A nanobody against a TfoX N-terminal domain-containing protein

The target is a TfoX N-terminal domain-containing protein: MPVTPEYRAFVEDLVEPLGHVTTRRMFGGLGVFYRGLMFALIVNDVLHFKVDDENRPDFEVQGMEPFSYIRKGKKRGLNSYWTVPVDVLDDEDEFLIWSRKAADVALRADAVKPKRRSRSP

The starting nanobody, with residues numbered sequentially along the chain, is: QVQLQESGGGLVQPGGSLRLSCAASGFTSSVLSMSWVRQAPGEGREWVSSIILNSEKIYYADSVKGRFTIARDNVKNTLYLLMDSLKSDDTAVYYCARRDSSGGGVKVSWGQGTQVTVSS

The predicted pose of the binder on its target:
Amino acid sequence: MPVTPEYRAFVEDLVEPLGHVTTRRMFGGLGVFYRGLMFALIVNDVLHFKVDDENRPDFEVQGMEPFSYIRKGKKRGLNSYWTVPVDVLDDEDEFLIWSRKAADVALRADAVKPKRRSRSP
Amino acid sequence: QVQLQESGGGLVQPGGSLRLSCAASGFTSSVLSMSWVRQAPGEGREWVSSIILNSEKIYYADSVKGRFTIARDNVKNTLYLLMDSLKSDDTAVYYCARRDSSGGGVKVSWGQGTQVTVSS
């Protein structure tokens, strides 16, 4: 599931104004991190943003769906990652708004990560 | 070298109030969030509340909503937990935690804890 150098460079240019962004290979694709927290994923030259209840309506209005795939006959999903609409990729100002929301999702998920049954530190 | 020190715990009757403090040292430029986490005897740690530093968004566990208030004094670099309407179920050691960005990940620092005992 390769990410082409051209697509990687395209996404890196789009996210640059967010600041503090790094990328790492993972999940058979490329993870995109804000301040050490993954907020986006590139698989097969398709960018996906992290989604929770706060930004999900943006994606649903555009007819987007969660990322999923089949592995060893089993449906696997990162159901918190949804395809970014092409119209958003084509508009730098809109892209920044969506990417900031996705980064906020990652920050929220990290801040509330231990729930009723906390992980040991 | 982040150092966190909790204080303000003690023995209190049900319905009472306490204010916990967490004094922090070290650089604050990398801080993502600060949290209160508690652990009752024989149980796992339970997340209580968090504040995300840049956005100042605040989150509470359902078990403490409306009774507990998290606050931060940026000048003193101190995190607070104001606890009202305390119940016996709130008895625990309360820890302050700080999550920092660290290259490609997150580093968590913990305090030593302060005991809160709610006794009828």

All structures and outcomes described here are computed predictions, untested by experiment.

The first variant carries Leu32Tyr in the binder's CDR1. The starting design has no reliable pose on the target, so the partners of Leu32 are unknown. The model predicts impaired binding. The variant cannot be placed reliably either, which leaves the cost of the larger, aromatic side chain unexplained.

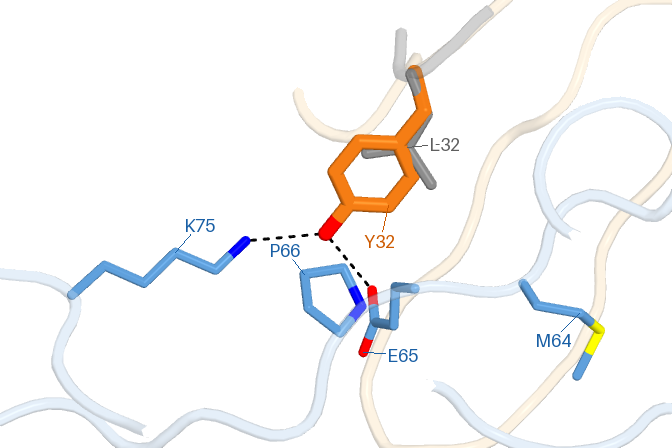
Leu32Tyr, with the old binder laid onto the new pose, showing the old side chain in gray, the new one in orange and target Met64, Glu65, Pro66 and Lys75 in blue. The close-ups each come from a single predicted structure, whose polar contacts are dashed; the description keeps to bonds found in a majority of the models.

Ser30Gly in CDR1 is combined with Gly104Ser and Gly105Ala in CDR3, again at positions with no known partners. This variant is predicted to bind less tightly than the starting design, which is retained. Exchanging glycines can alter loop flexibility, but there is still no trustworthy pose from which to judge.

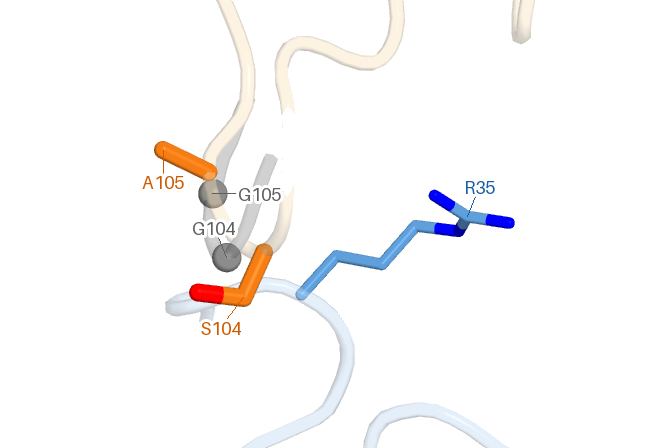
Gly104Ser and Gly105Ala with target Arg35, the old binder laid onto the new pose.

Ser29Asp, Asn54Leu and Ser102Val change one polar residue in each of the starting design's three CDRs. Checked in silico, the combination looks like an upgrade, and it becomes the best design so far. A defined pose emerges, in which binder Leu54 rests against target Tyr34, Ala103 and Leu107. Binder Asp29 forms a backbone hydrogen bond with target Arg35, while Val102 in CDR3 finds no lasting partner. Covering a nonpolar patch with leucine is a plausible source of the gain, although the three mutations are not tested separately.

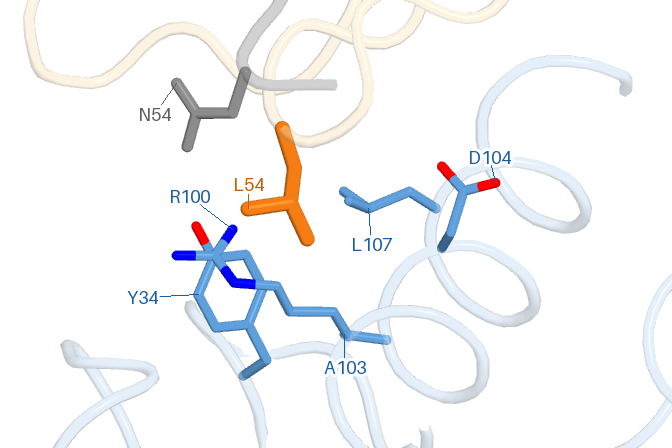
Asn54Leu with target Tyr34, Arg100, Ala103, Asp104 and Leu107, the old binder laid onto the new pose.

Ile58Pro replaces a CDR2 residue that makes no persistent contact with the target. The model predicts improved binding, and the mutation is carried forward. Pro58 makes no such contact either, so the contacts do not explain the gain. Proline restricts the backbone and may help hold the neighboring binder residues in a suitable shape.

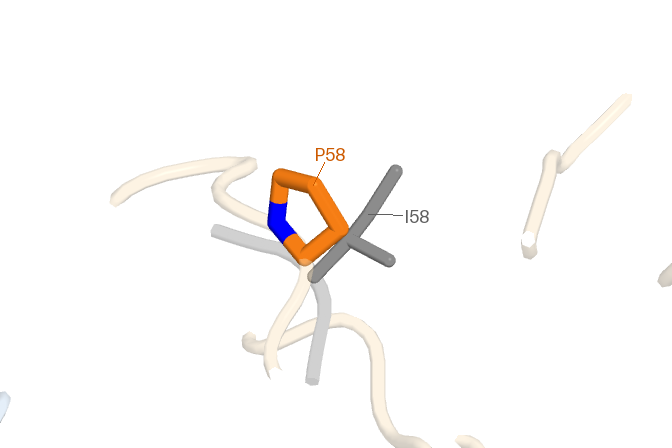
Ile58Pro, with no target residue close enough to be drawn.

Leu54Ile alters the CDR2 leucine, which in the best design so far lies against target Tyr34, Arg100, Ala103 and Leu107. The modelled complex is far less tight, and leucine stays. Isoleucine keeps target Tyr34 and Arg100 and meets Asp104, but loses Ala103 and Leu107. The two side chains are isomers, so shape is the likely issue: branching nearer the backbone seems to keep isoleucine from the nonpolar part of the target helix.

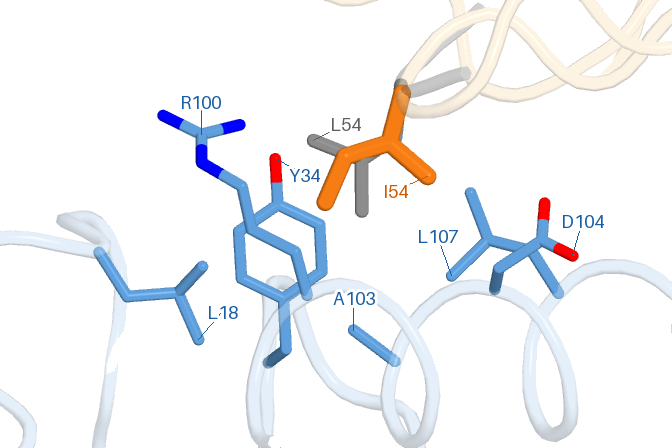
Leu54Ile with target Leu18, Tyr34, Arg100, Ala103, Asp104 and Leu107.

Ser30Asn changes a CDR1 serine that only grazes target Arg35. In silico the exchange looks like a wash, and it is not adopted. Asparagine makes the same marginal contact, suggesting that its amide finds nothing more to do than the hydroxyl it replaces.

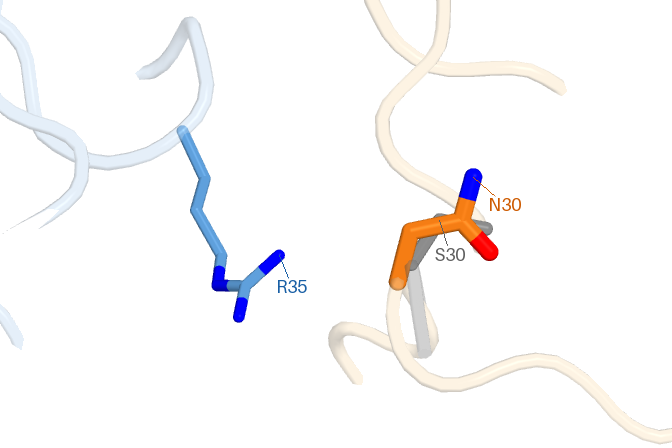
Ser30Asn with target Arg35.

Ser35Trp puts the largest side chain at the end of CDR1, where serine lightly brushes target Ala111. The prediction is severely impaired binding, and the serine is kept. The variant has no dependable pose. An indole ring probably needs more room than this site offers, whether against the target or within the nanobody itself.

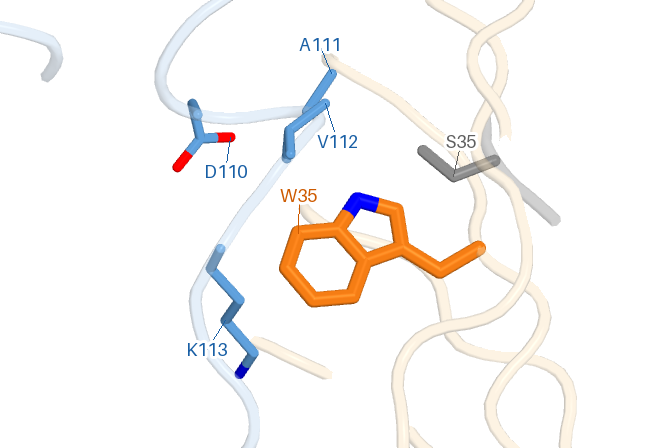
Ser35Trp with target Asp110, Ala111, Val112 and Lys113.

Leu32Gln and Arg99Ala are made together. Binder Leu32 lies against target Arg35 and Leu107. Arg99, in CDR3, forms a salt bridge with target Asp110, presses against Asp110 and Ala111, and hydrogen bonds to the backbone of both and of Lys113. The variant is expected to bind far less tightly than the best design so far and is set aside. Its position on the target becomes uncertain. Making a nonpolar contact polar and removing the arginine's network could each be responsible.

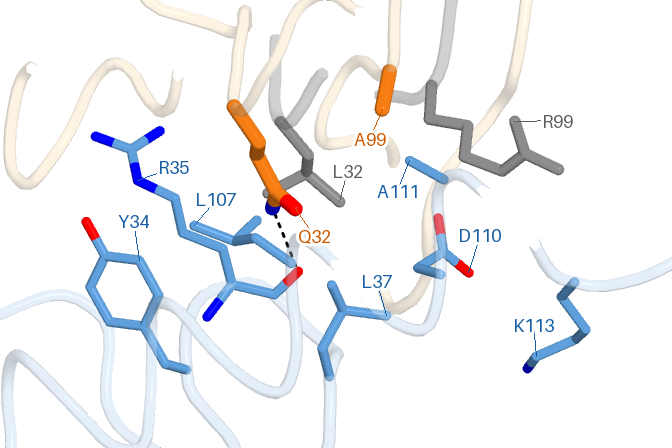
Leu32Gln and Arg99Ala with target Tyr34, Arg35, Leu37, Leu107, Asp110, Ala111 and Lys113.

Ser55Ala removes the hydroxyl from a CDR2 serine that hydrogen bonds to target Asp104. By computation this is a downgrade, so serine remains. Alanine loses the bond and scarcely reaches the aspartate. A carboxylate is a strong hydrogen bond acceptor, and the loss of its donor probably accounts for the result.

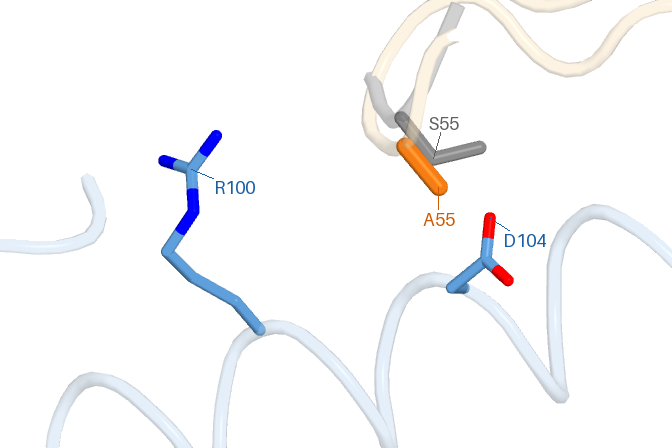
Ser55Ala with target Arg100 and Asp104.

Ser30Met places a long, nonpolar side chain at the CDR1 position that skims target Arg35. The model reports impaired binding, and the mutation is dropped. Methionine gains packing against target His20 and Arg35, but elsewhere binder Arg99 loses both its packing on target Ala111 and its hydrogen bond to that residue's backbone. The new contact may shift the binder enough to disturb a more valuable one.

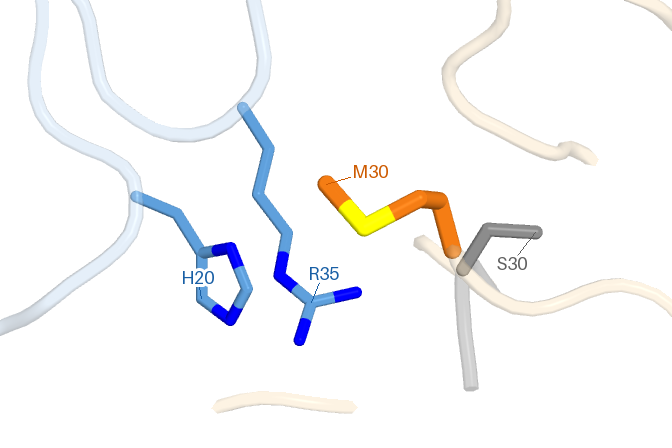
Ser30Met with target His20 and Arg35.

Tyr59Arg replaces a CDR2 tyrosine that hydrogen bonds to target Asp104 and Arg108 and also leans on Arg108. The predicted complex is much weaker than that of the best design so far, which stands. The new arginine and binder Lys57 both form salt bridges with target Glu54. However, the tyrosine's hydrogen bonds are gone, the arginine lies against the like charge of target Arg108, and binder Arg99 again loses its bond to target Ala111. The salt bridges apparently cannot pay for the repulsion and the lost bonds.

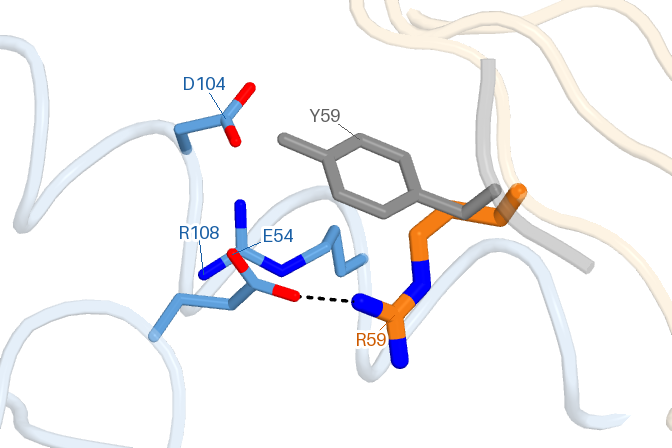
Tyr59Arg with target Glu54, Asp104 and Arg108.

Lys57Tyr in CDR2 is paired with Gly105Ser in CDR3. The lysine has no regular partner, and the glycine just reaches target Arg35. The model predicts greatly impaired binding, and neither mutation is kept. The tyrosine only brushes target Glu54, and the serine makes no lasting contact. Binder Val108 gains packing against target Lys115, while binder Arg99 loses its bond to the backbone of target Ala111. CDR3 may be seated differently, but the effect cannot be assigned to either mutation.

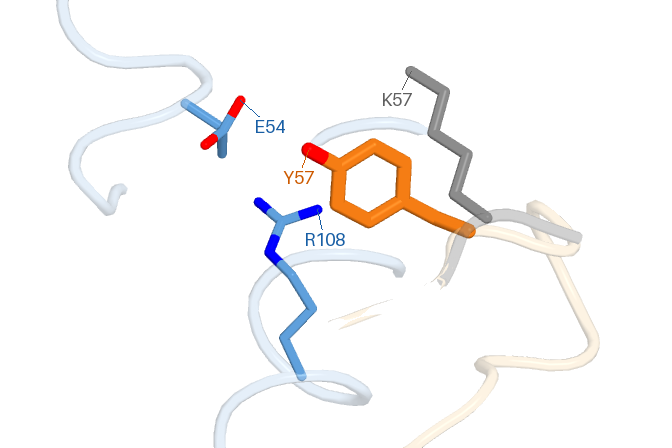
Lys57Tyr with target Glu54 and Arg108.

Asp29Trp, Tyr59Glu and Arg99Tyr change a hydrogen bonding residue in each CDR. On the target, the aspartate engages Arg35, the tyrosine Asp104 and Arg108, and the arginine Asp110, Ala111 and Lys113. Checked in silico, the set looks like a large downgrade and is discarded. No reliable pose remains. A tyrosine cannot reproduce the arginine's salt bridge, and a glutamate may be repelled by target Asp104, though the separate costs are unknown.

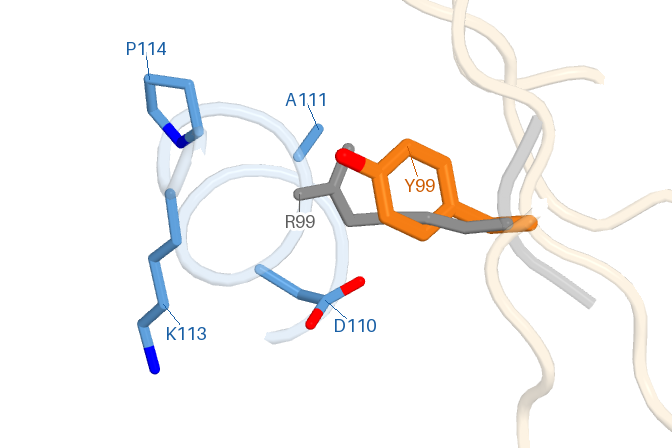
Arg99Tyr with target Asp110, Ala111, Lys113 and Pro114, the variant laid onto the earlier design's pose.

Asp29Met, Tyr59Gln and Arg99Asn replace the same binder residues, starting from the same contacts. This variant is computed to bind far less tightly than the best design so far and is also discarded. The model cannot settle on a placement. Amides can form hydrogen bonds, but asparagine lacks the reach and charge of arginine and glutamine lacks the flat ring of tyrosine, so polarity alone may be insufficient.

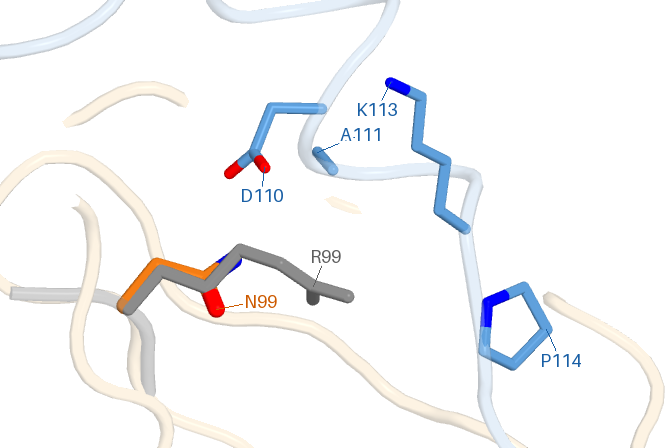
Arg99Asn with target Asp110, Ala111, Lys113 and Pro114, the variant laid onto the earlier design's pose.

Arg99Gly and Val106Glu both fall in CDR3, where the arginine holds target Asp110 and the nearby backbone and the valine touches target Leu37. The model output is sharply impaired binding, and both original residues stay. The pose is again undefined. Together the mutations remove a positive charge and add a negative one near target Asp110, and glutamate is a poor partner for a leucine. Either effect could contribute.

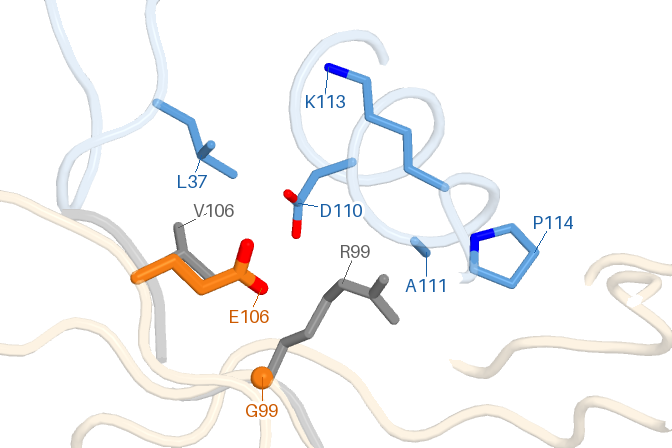
Arg99Gly and Val106Glu with target Leu37, Asp110, Ala111, Lys113 and Pro114, the variant laid onto the earlier design's pose.

Leu32Phe and Ser55Val alter the CDR1 leucine that meets target Arg35 and Leu107 and the CDR2 serine that bonds to target Asp104. The complex is predicted to be far less tight, and the pair is rejected. There is no dependable pose to inspect. Valine, like the earlier alanine, lacks the hydroxyl, and a rigid ring may fit poorly in place of the leucine, as the earlier tyrosine also suggests.

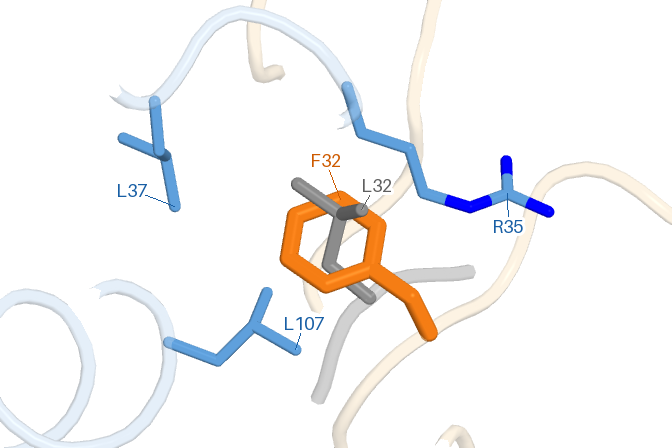
Leu32Phe with target Arg35, Leu37 and Leu107.

Gly105Glu and Lys107Ser change two CDR3 residues, a glycine in glancing contact with target Arg35 and a lysine with no consistent partner. In silico the pair looks like an upgrade, and both mutations are kept. Neither new residue holds a steady contact, so direct interactions do not explain the gain. Both make the loop more negative, which may suit a site bordered by target Arg35, Lys113, Arg116, Arg117 and Arg119.

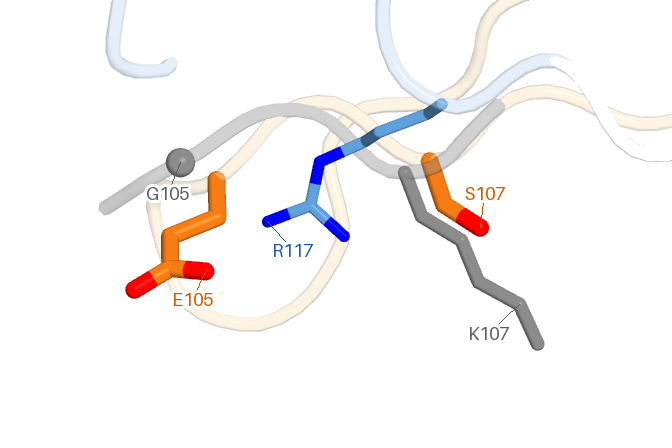
Gly105Glu and Lys107Ser with target Arg117.

This last variant is the best design overall, and it is predicted to bind far better than the starting nanobody. It carries Ser29Asp, Asn54Leu, Ile58Pro, Ser102Val, Gly105Glu and Lys107Ser: QVQLQESGGGLVQPGGSLRLSCAASGFTDSVLSMSWVRQAPGEGREWVSSIILLSEKPYYADSVKGRFTIARDNVKNTLYLLMDSLKSDDTAVYYCARRDSVGGEVSVSWGQGTQVTVSS

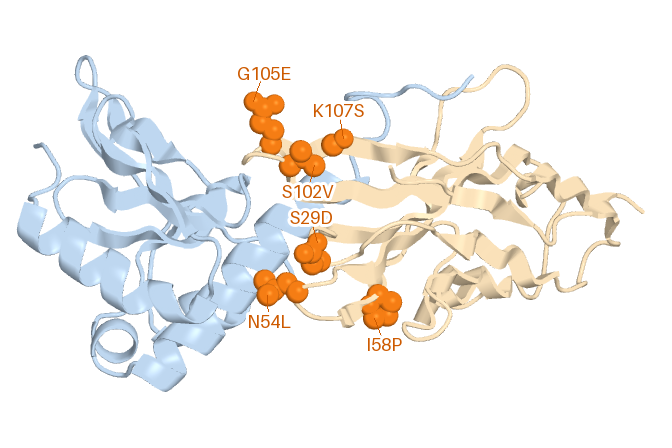
The whole final complex, with the target in pale blue, the binder in pale orange and the side chains that differ from the start as orange spheres.

The final interface is modelled with moderate confidence. Along the target helix, the predictions favor a CDR2 that combines nonpolar fit with well-placed hydroxyls. Binder position 54 prefers leucine to isoleucine against target Tyr34, Ala103 and Leu107. Binder position 55 favors a serine that bonds to target Asp104, and position 59 a tyrosine that bonds to target Asp104 and Arg108. Single mutations support all three preferences. Binder Ile52 adds packing against target Asp104, Leu107 and Arg108, and framework Trp47 against target Val112, though neither is varied.

Toward the end of that helix, the predictions favor an arginine at binder position 99, long and charged enough to engage both target Asp110 and the adjacent backbone. It is never mutated alone, but every variant lacking it fares far worse. Around the target loop bearing Arg35 and Leu37, the favored design has aliphatic packing from binder Leu32 and Val106 and backbone hydrogen bonds involving binder Asp29 and Ser101. Away from direct contact, the predictions also favor proline at binder position 58 and the pairing of Glu105 with Ser107.

The changes predicted to be worth avoiding in the binder are bulky side chains at positions 30 and 35, aromatic rings at 32, loss of the hydroxyl at 55 and positive charge at 59. New contacts at the rim also appear to be a poor trade when they loosen the hold of binder Arg99 on the target backbone.